Researcher: The target is a sigma-70 family RNA polymerase sigma factor from Lachnospiraceae.

Target sequence: MANLVKKYAVADASGRVDLIYKYYSVFLKTVDGRIEGLLYLIENEKESNRRAEDDDLGVRIQRSRLSNPTADESISHVTIREALKTCDFSGGVLDGTDREEEFKKEALLLKVMRHDYDLFKRQVECLDEEDRSIFISYINRKKSTGEIAAEIGSGVDTTRNRIYKIKLEVKENMLEYLEGRL

Starting minibinder: SPRLDGVRDAVIAELGGDDAAKDLLYETLFQRHGEFEAEIERDGPTSSVEEFVAALARKVRAEAARRAAQ

The predicted pose of the binder on its target:
Amino acid sequence: MANLVKKYAVADASGRVDLIYKYYSVFLKTVDGRIEGLLYLIENEKESNRRAEDDDLGVRIQRSRLSNPTADESISHVTIREALKTCDFSGGVLDGTDREEEFKKEALLLKVMRHDYDLFKRQVECLDEEDRSIFISYINRKKSTGEIAAEIGSGVDTTRNRIYKIKLEVKENMLEYLEGRL
Amino acid sequence: SPRLDGVRDAVIAELGGDDAAKDLLYETLFQRHGEFEAEIERDGPTSSVEEFVAALARKVRAEAARRAAQ
């Protein structure tokens, strides 16, 4: 799962489309899971830096026993998560961290991944009805090539070729958009 | 491209009834479609289309056999 995000970061447009195909069923779940991972890292870094700053002041913090935790620690998970999803870090949501630029950079990649996946789905929706049905059955692993062949009354080799042509059409459409951006 | 279609059909014929190798061929063609298309349209990857077909068939058979052994 973390491997997908790293692979996507360094892939060219063709490789990114291949990754969407390969991980189709778990792609969005991986993006969402990494957002939660970033949230965890951000909160840990804020807490670690807060404790280090208190130690540097040479003052034992009595408030940790009396007014447990500070208001800044309670910036809502919802607020930080939303900032990660939208890449809008205004309002100091990353205050108290050391790796602000790394967090922003990865959040931007995750946003790109989600946009690319949504664009891919729209290209699938543009297929004619029969090709779309065949593709969805295939990519969601609901039907084997042989099962699809039987349903459409076609030979297995012909069906294999048809599925390949549908996949290639979607990929070529995606590359037109992605190569223009990259 | 008609030339790439012809190469693909020739490799499929070479593979006979080896469905695993055929699946891998289409996976390979999908992943590298731009490379194959450019190379085939220009000249052929080695020196002849026949050599390219034989090499590709050997490659996909070997990989299919390796995956089956797991």
């Amino acid at each position: 799962m973390a491997n997908l995000v790293k692979k996507y970061a360094v892939a060219d447009a063709s490789g990114r489309v291949d990754l969407i195909y390969k991980y189709y069923s778990v792609f969005l779940k991986t993006v969402d899971g990494r957002i939660e991972g970033l949230l965890y890292l951000i909160e840990n870094e804020k807490e670690s830096n807060r404790r280090a700053e208190d130690d540097d002041l040479g003052v034992r913090i009595q408030r940790s026993r009396l007014s447990n935790p500070t208001a800044d620690e309670s910036i809502s998970h919802v607020t930080i998560r939303e900032a990660l999803k939208t890449c809008d870090f205004s309002g100091g949501v990353l205050d108290g961290t050391d790796r602000e630029e790394e967090f922003k950079k990865e959040a931007l990649l995750l946003k790109v991944m989600r946009h690319d996946y949504d664009l891919f789905k729209r290209q699938v929706e543009c297929l004619d009805e029969e090709d779309r049905s065949i593709f969805i059955s295939y990519i969601n692993r609901k039907k084997s090539t042989g099962e699809i062949a039987a349903e459409i009354g076609s030979g297995v080799d012909t069906t294999r070729n048809r599925i390949y042509k549908i996949k290639l059409e979607v990929k070529e459409n995606m590359l037109e958009y992605l190569e223009g951006r990259l | 491209s008609p030339r790439l279609d012809g190469v693909r059909d020739a490799v499929i014929a070479e593979l006979g009834g080896d469905d695993a190798a055929k699946d891998l061929l289409y996976e390979t063609l999908f992943q590298r479609h731009g490379e194959f298309e450019a190379e085939i349209e220009r000249d052929g990857p080695t020196s002849s289309v026949e050599e390219f077909v034989a090499a590709l068939a050997r490659k996909v058979r070997a990989e299919a056999a390796r995956r089956a052994a797991q």

Modeller: All the structures and outcomes here are computed predictions about the binding interface, not measurements.

Researcher: The binder's Arg8 hydrogen-bonds to target Asn161 and sits near the like charge of target Lys165, while its His33 rests against target Leu168. Quick sanity check on R8D/H33D: gain, loss, or wash?

Modeller: A large predicted loss against the starting design, with no reliable binding pose. Aspartate might seem a good partner for that lysine, but it is probably too short to replace arginine, and its charge may sit poorly against leucine. Either swap could be responsible.

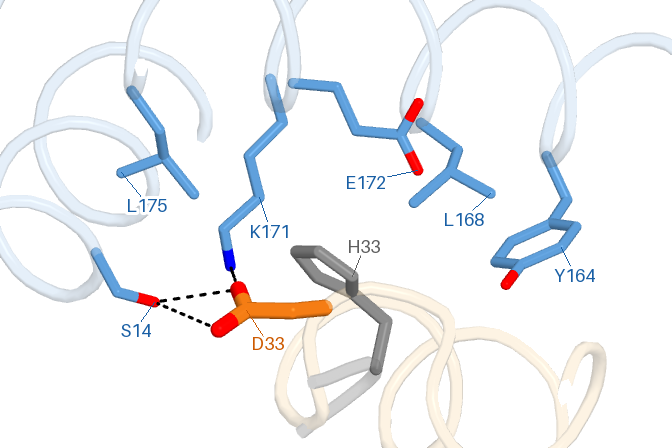
H33D near target Leu168 and Glu172, with the old side chain in gray, the new one in orange and target residues in blue. Dashes in these pictures mark polar contacts in a single prediction; only those that persist from model to model count as bonds in the text.

Researcher: On binder helix 2, Asp23 forms a salt bridge with target Arg160. Binder Tyr26 lies against target Arg160, Asn161 and Tyr164, hydrogen-bonding to the asparagine. Would D23G/Y26F disrupt binding?

Modeller: Yes, predicted binding is severely disrupted, and the binder's placement becomes uncertain. The variant gives up both a carboxylate and a hydroxyl, likely costing polar anchors, and glycine may also loosen the helix.

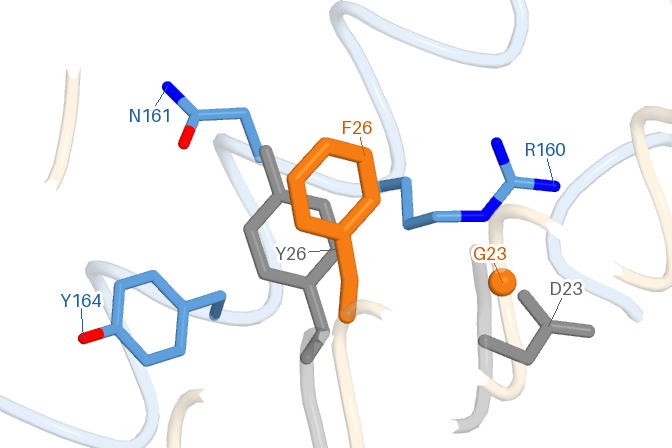
D23G/Y26F beside target Arg160, Asn161 and Tyr164.

Researcher: R8H/K22L replaces the binder's Arg8, partner of target Asn161, and its Lys22, which bridges to target Asp157 and presses against target Arg160. Does it retain, exceed, or fall short of the starting design's binding?

Modeller: It falls far short in the prediction, with no convincing complex. Leucine removes a repulsion from the target arginine but sacrifices the salt bridge, and histidine may not reach the asparagine.

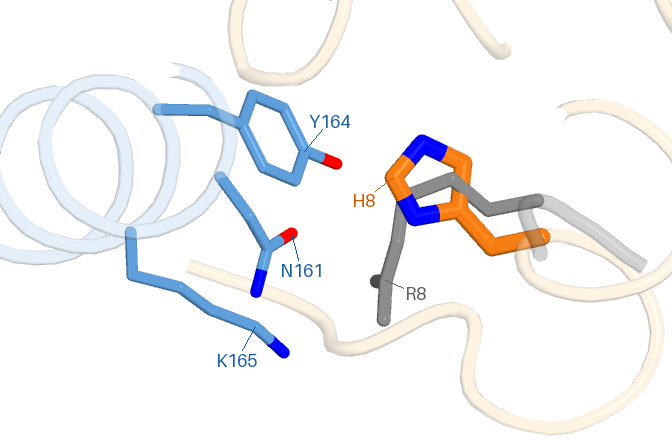
R8H with target Asn161, Tyr164 and Lys165.

Researcher: Binder Phe30 touches target Tyr21, Tyr164, Lys167, Leu168 and Lys171, next to the patch that binder Tyr26 covers. Estimate whether Y26R/F30L improves, impairs, or maintains binding.

Modeller: It likely impairs binding greatly. The modelled binder takes a different pose, where neither new residue keeps hold of the target. Arginine at binder position 26 may be repelled by target Arg160, though its effect can't be separated from the leucine's.

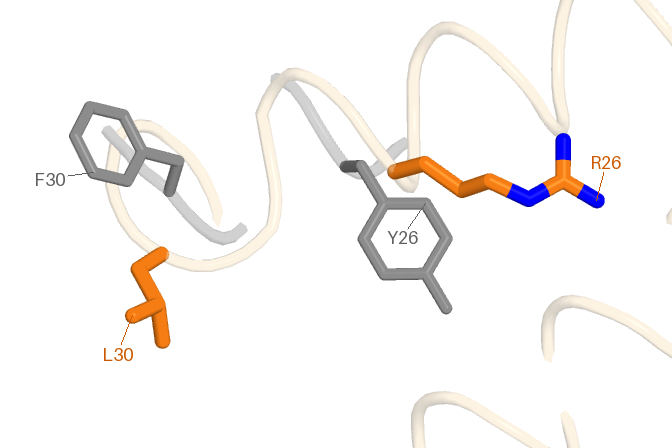
Close-up of Y26R/F30L on the binder.

Researcher: D23Y/F30E replaces that same phenylalanine and the binder's Asp23, which pairs with target Arg160. How does binding change?

Modeller: Predicted binding erodes sharply, and no trustworthy pose emerges. Tyrosine cannot keep the salt bridge, and glutamate probably fits poorly among the target's rings and aliphatic chains, despite the nearby lysines.

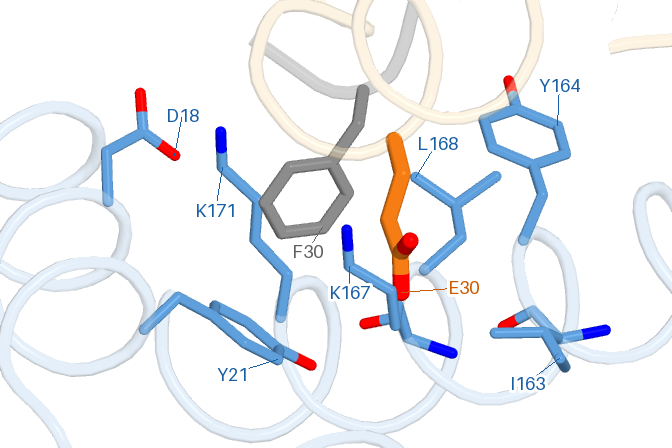
F30E among target Tyr21, Tyr164, Lys167, Leu168 and Lys171.

Researcher: Val7, on binder helix 1, has no consistent target contact, while binder Phe30 covers the patch around target Tyr164. Is V7I/F30V a gain, a loss, or a wash?

Modeller: A predicted gain, so it becomes the running best. Binder Val30 touches target Tyr164 and Lys167 and keeps a backbone hydrogen bond to target Lys171. Binder Ile7 has no lasting contact, but binder Gln31 now meets target Asp18. The smaller valine may let the helix settle more comfortably, although neither swap can be credited alone.

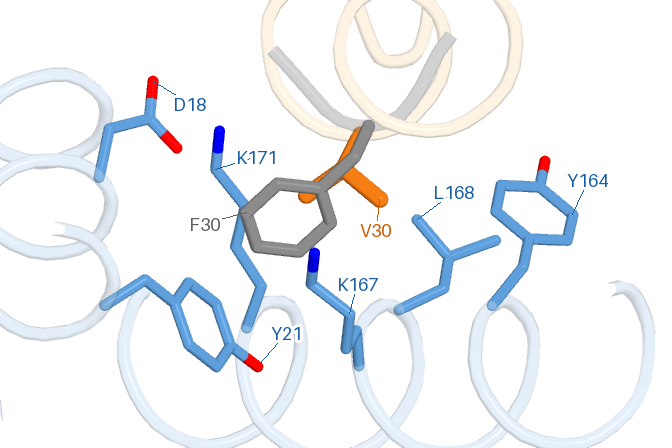
F30V with target Asp18, Tyr164, Lys167 and Lys171.

Researcher: The binder's Gly17 sits in a loop without consistently engaging the target, and its His33 leans on target Leu168. Would adding G17D/H33N disrupt binding?

Modeller: No, predicted binding looks about the same, and the swaps aren't kept. Binder Asp17 stays out of the interface, while binder Asn33 still reaches the leucine, which seems sufficient in this design.

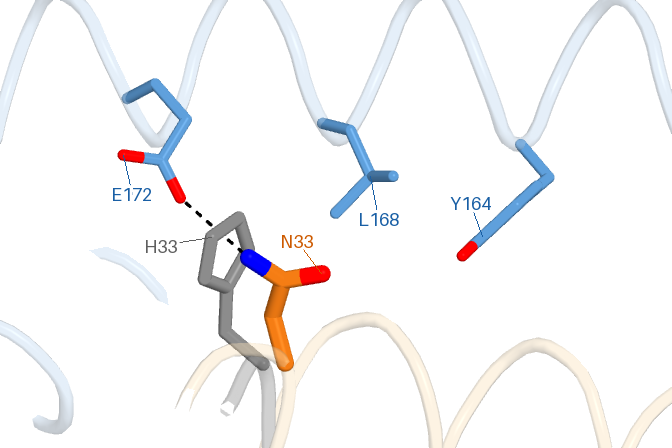
H33N beside target Tyr164, Leu168 and Glu172.

Researcher: The binder's Tyr26 and Val30 both touch target Tyr164, and the former also bonds to target Asn161. Determine whether Y26H/V30Q retains, exceeds, or falls short of the binding of the running best.

Modeller: It is predicted to fall far short, without a dependable pose. Histidine offers less reach and surface than tyrosine, and glutamine puts a polar amide in place of a compact nonpolar group. Both could weaken the packing.

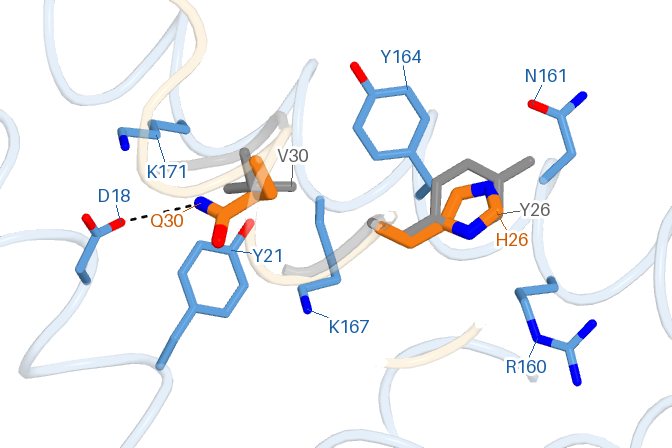
Y26H/V30Q with target Arg160, Asn161, Tyr164 and Lys167.

Researcher: Binder Ile12, on helix 1, lies against target Asp157, and binder Val30 against target Tyr164 and Lys167. Would you expect I12Q/V30I to improve, impair, or maintain binding?

Modeller: It is expected to impair binding. Binder Gln12 keeps the aspartate contact and binder Ile30 adds target Leu168, but the hydrogen bond from binder Tyr26 to target Asn161 disappears. The swaps may shift the helix, gaining local packing at the expense of a bond further along.

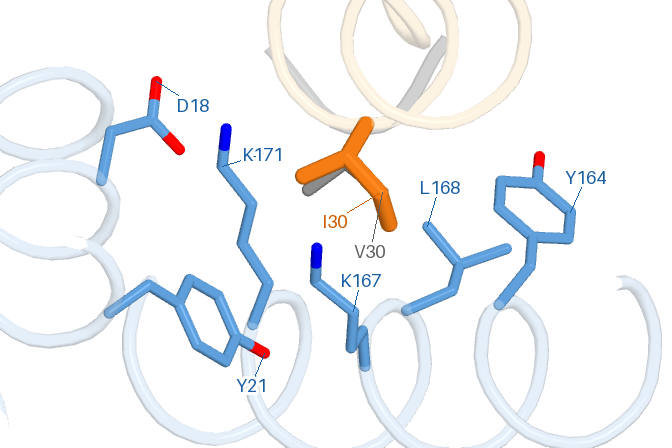
V30I among target Tyr164, Lys167, Leu168 and Lys171.

Researcher: On helix 2, binder Asp23 pairs with target Arg160, and binder Leu29 rests on target Tyr164. Briefly, what does D23N/L29V do to binding?

Modeller: It greatly erodes predicted binding, leaving the pose unresolved. Asparagine keeps aspartate's shape but lacks its charge, and valine may be too short to reach the ring. Either could explain the drop.

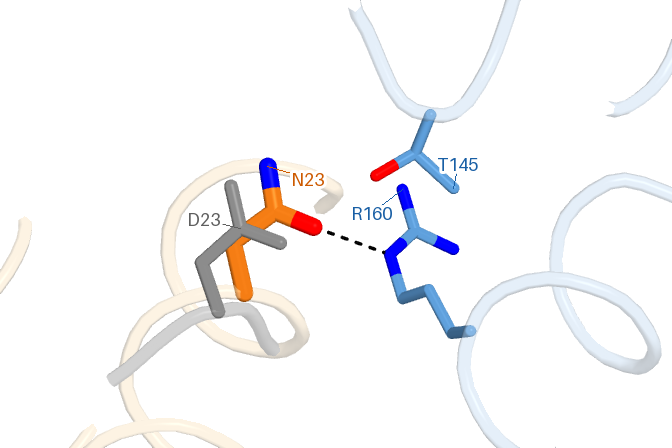
D23N near target Thr145 and Arg160.

Researcher: Binder Asp19 makes another salt bridge to target Arg160, and binder Val30 sits against target Tyr164 and Lys167. Quick check on D19S/V30S: gain, loss, or wash?

Modeller: A predicted loss. Binder Ser19 hydrogen-bonds to the arginine, while binder Ser30 keeps valine's contacts and adds a hydrogen bond to target Lys167. Those bonds apparently don't make up for the lost charge pairing and nonpolar surface.

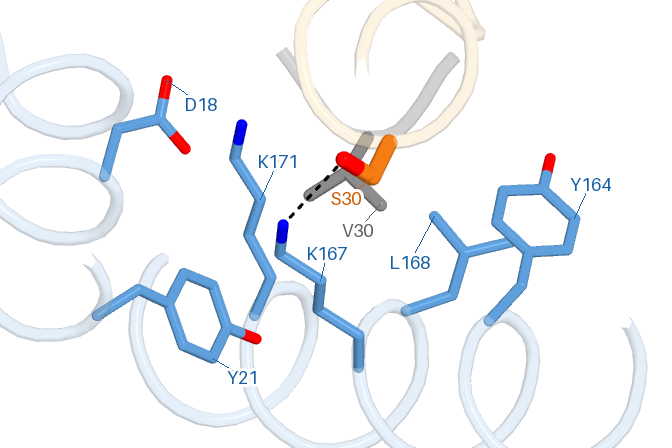
V30S near target Tyr164, Lys167 and Lys171.

Researcher: The binder's Leu29 rests on target Tyr164, and its Gln31 on target Asp18. Would L29Y/Q31K disrupt binding?

Modeller: Yes, modelled binding is heavily disrupted, with no well-defined pose. Lysine could in principle pair with the aspartate, but nothing here supports that. Tyrosine may be too bulky beside the target's ring, though either swap could be at fault.

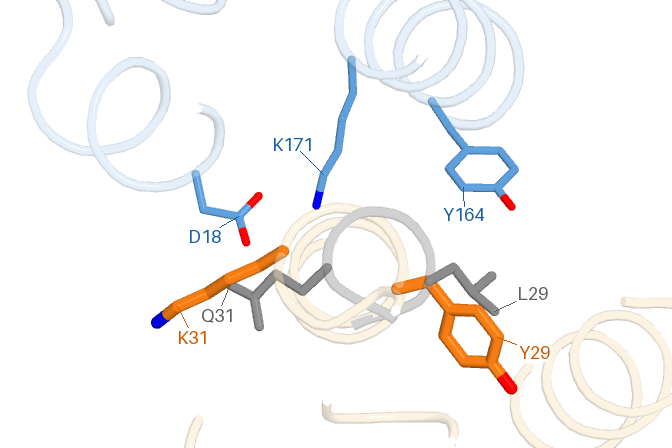
L29Y/Q31K with target Asp18, Tyr164 and Lys171.

Researcher: Neither Glu37 on binder helix 2 nor Leu56 on binder helix 3 keeps contact with the target. Does E37M/L56N retain, exceed, or fall short of the binding of the running best?

Modeller: It is predicted to exceed it, and both swaps are carried forward. Neither new residue engages the target. Elsewhere, binder Ile7 now meets target Tyr164, and binder Arg8 moves its hydrogen bond to target Thr158, lying against target Asn161 and away from target Lys165. Binder Lys22 loses its packing against target Asp157 but keeps the salt bridge. The helices may have rearranged, though the contacts don't show how the swaps cause that.

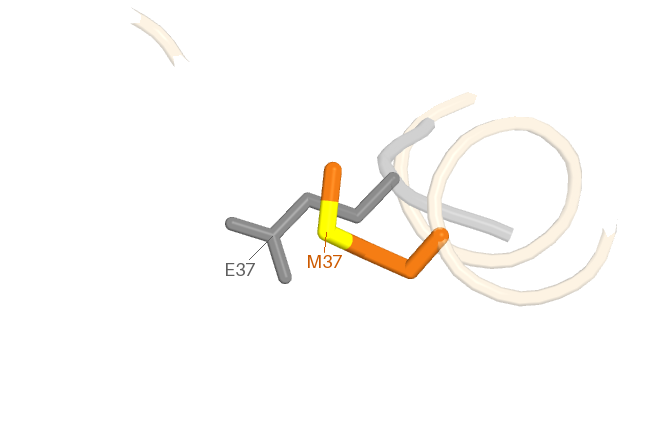
Close-up of E37M on the binder.

Researcher: Binder His33 now hydrogen-bonds to target Glu172 as well as touching target Leu168. Binder Ala64, on helix 3, has no regular target partner. Estimate whether H33N/A64L improves, impairs, or maintains binding.

Modeller: It is expected to impair binding severely. Binder Asn33 only grazes target Tyr164, and binder Leu64 stays outside the interface. Binder Ile7 and Arg8 lose their new contacts, with the arginine bonding to target Asn161 again. Histidine may help hold the newer arrangement, but A64L could also contribute.

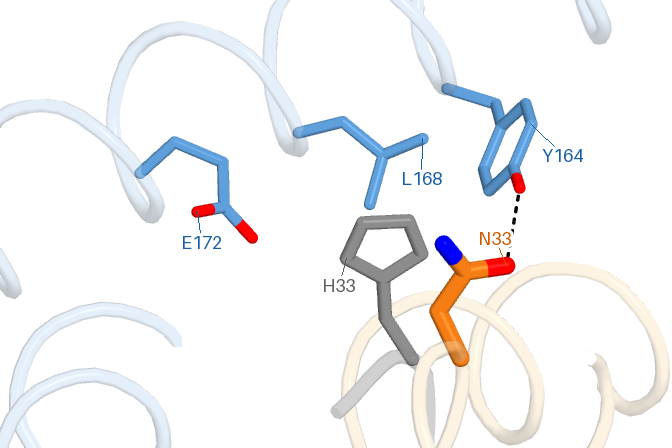
H33N with target Tyr164, Leu168 and Glu172.

Researcher: G17D/H33N comes up again, replacing the binder's loop glycine and the histidine that meets target Leu168 and Glu172. How does it change binding in this running best?

Modeller: It sharply erodes predicted binding, although the same pair is about neutral in the earlier design. Neither new residue holds a target contact, and binder Ile7 and Arg8 again lose their recent gains. Histidine probably matters more once it bonds to the glutamate, so a swap's effect depends on the surrounding design.

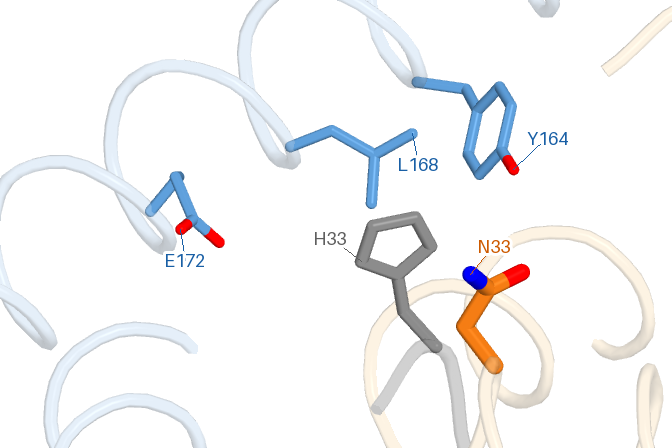
H33N near target Tyr164, Leu168 and Glu172.

Researcher: Binder Ile7 and Val30 both touch target Tyr164, and the valine also meets target Lys167 and Leu168. Is I7Y/V30Q a gain, a loss, or a wash?

Modeller: A large predicted loss, with no credible placement. Tyrosine may crowd the target's ring, and glutamine may be too long and polar for valine's spot. Both variants carrying V30Q fare badly, but neither isolates it.

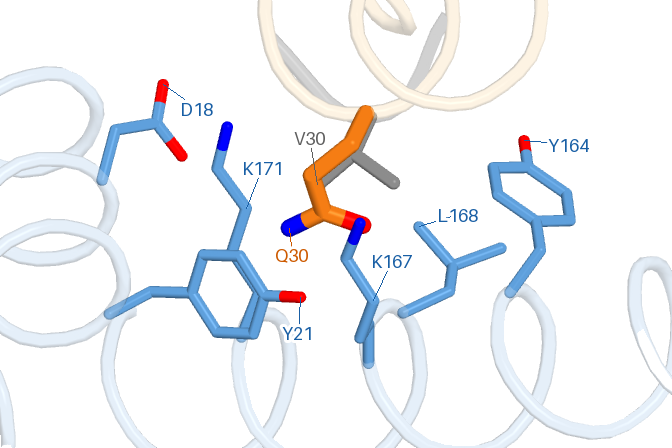
V30Q among target Tyr164, Lys167, Leu168 and Lys171.

Researcher: Binder Arg3 lies in a loop with no lasting target contact, while binder His33 meets target Leu168 and Glu172. Would R3V/H33N disrupt binding?

Modeller: Yes, computed binding is badly disrupted. Binder Val3 finds no partner, binder Asn33 just brushes target Tyr164, and the newer contacts of binder Ile7 and Arg8 vanish. H33N is common to three similar losses from this design, making it the likeliest cause.

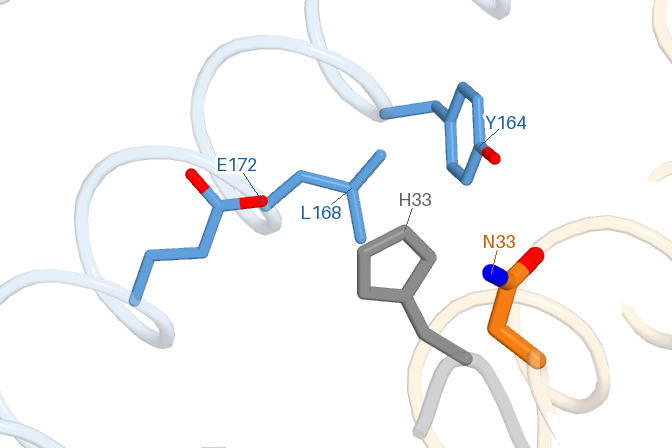
H33N alongside target Tyr164, Leu168 and Glu172.

Researcher: R3V/A55E changes that loop arginine and Ala55 on binder helix 3, neither of which consistently touches the target. Does it retain, exceed, or fall short of the binding of the running best?

Modeller: It falls far short in the prediction, and the pose is uncertain. Interface contacts don't explain this. The swaps might disturb the binder's fold or charge balance.

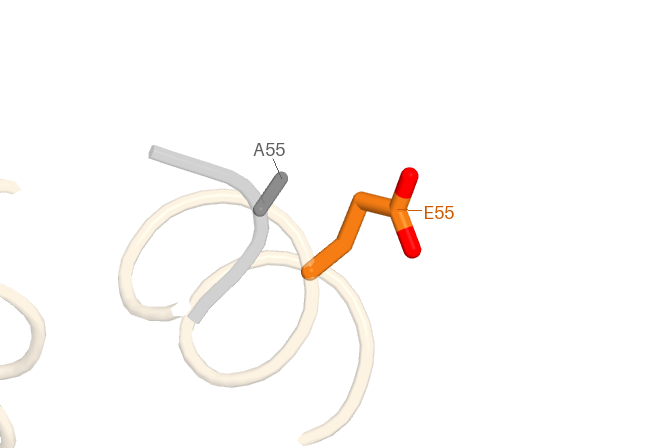
Close-up of A55E on the binder.

Researcher: Which design is best overall?

Modeller: The one carrying V7I/F30V/E37M/L56N, which is predicted to bind far better than the start and has a confidently modelled interface.

Final sequence: SPRLDGIRDAVIAELGGDDAAKDLLYETLVQRHGEFMAEIERDGPTSSVEEFVAANARKVRAEAARRAAQ

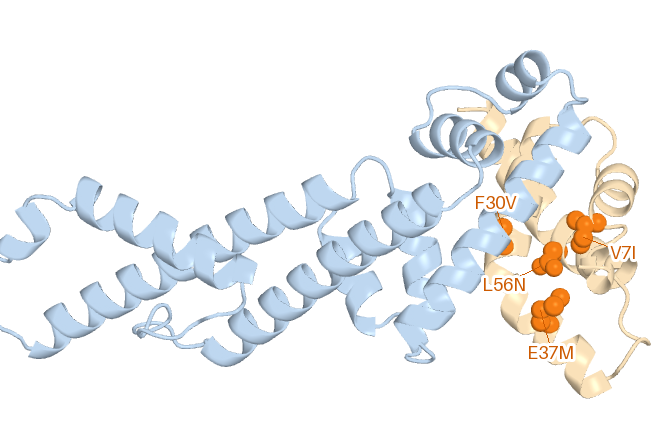
The final complex, with the target in pale blue, the binder in pale orange and the V7I/F30V/E37M/L56N side chains as orange spheres.

Researcher: What does this target want from a binder?

Modeller: The predictions favor an interface carried by binder helix 2. At its charged end, acidic Asp19 and Asp23 pair with target Arg160, and basic Lys22 with target Asp157. In the middle, binder Tyr26 supplies a ring for packing and a hydrogen bond to target Asn161. Around target Tyr164, they favor moderately sized nonpolar side chains: binder Ile7, Leu29 and a compact Val30. Binder His33 spans target Leu168 and Glu172, binder Gln31 meets target Asp18, and binder Arg8 reaches from helix 1 to target Thr158.

They disfavor removing those salt bridges, replacing binder Arg8 or Tyr26, putting polar or charged groups at binder position 30, and losing binder His33 once it bonds to the glutamate. Positions outside the interface can also shift predicted binding either way. Because every variant has two swaps, these preferences for single positions remain inferences.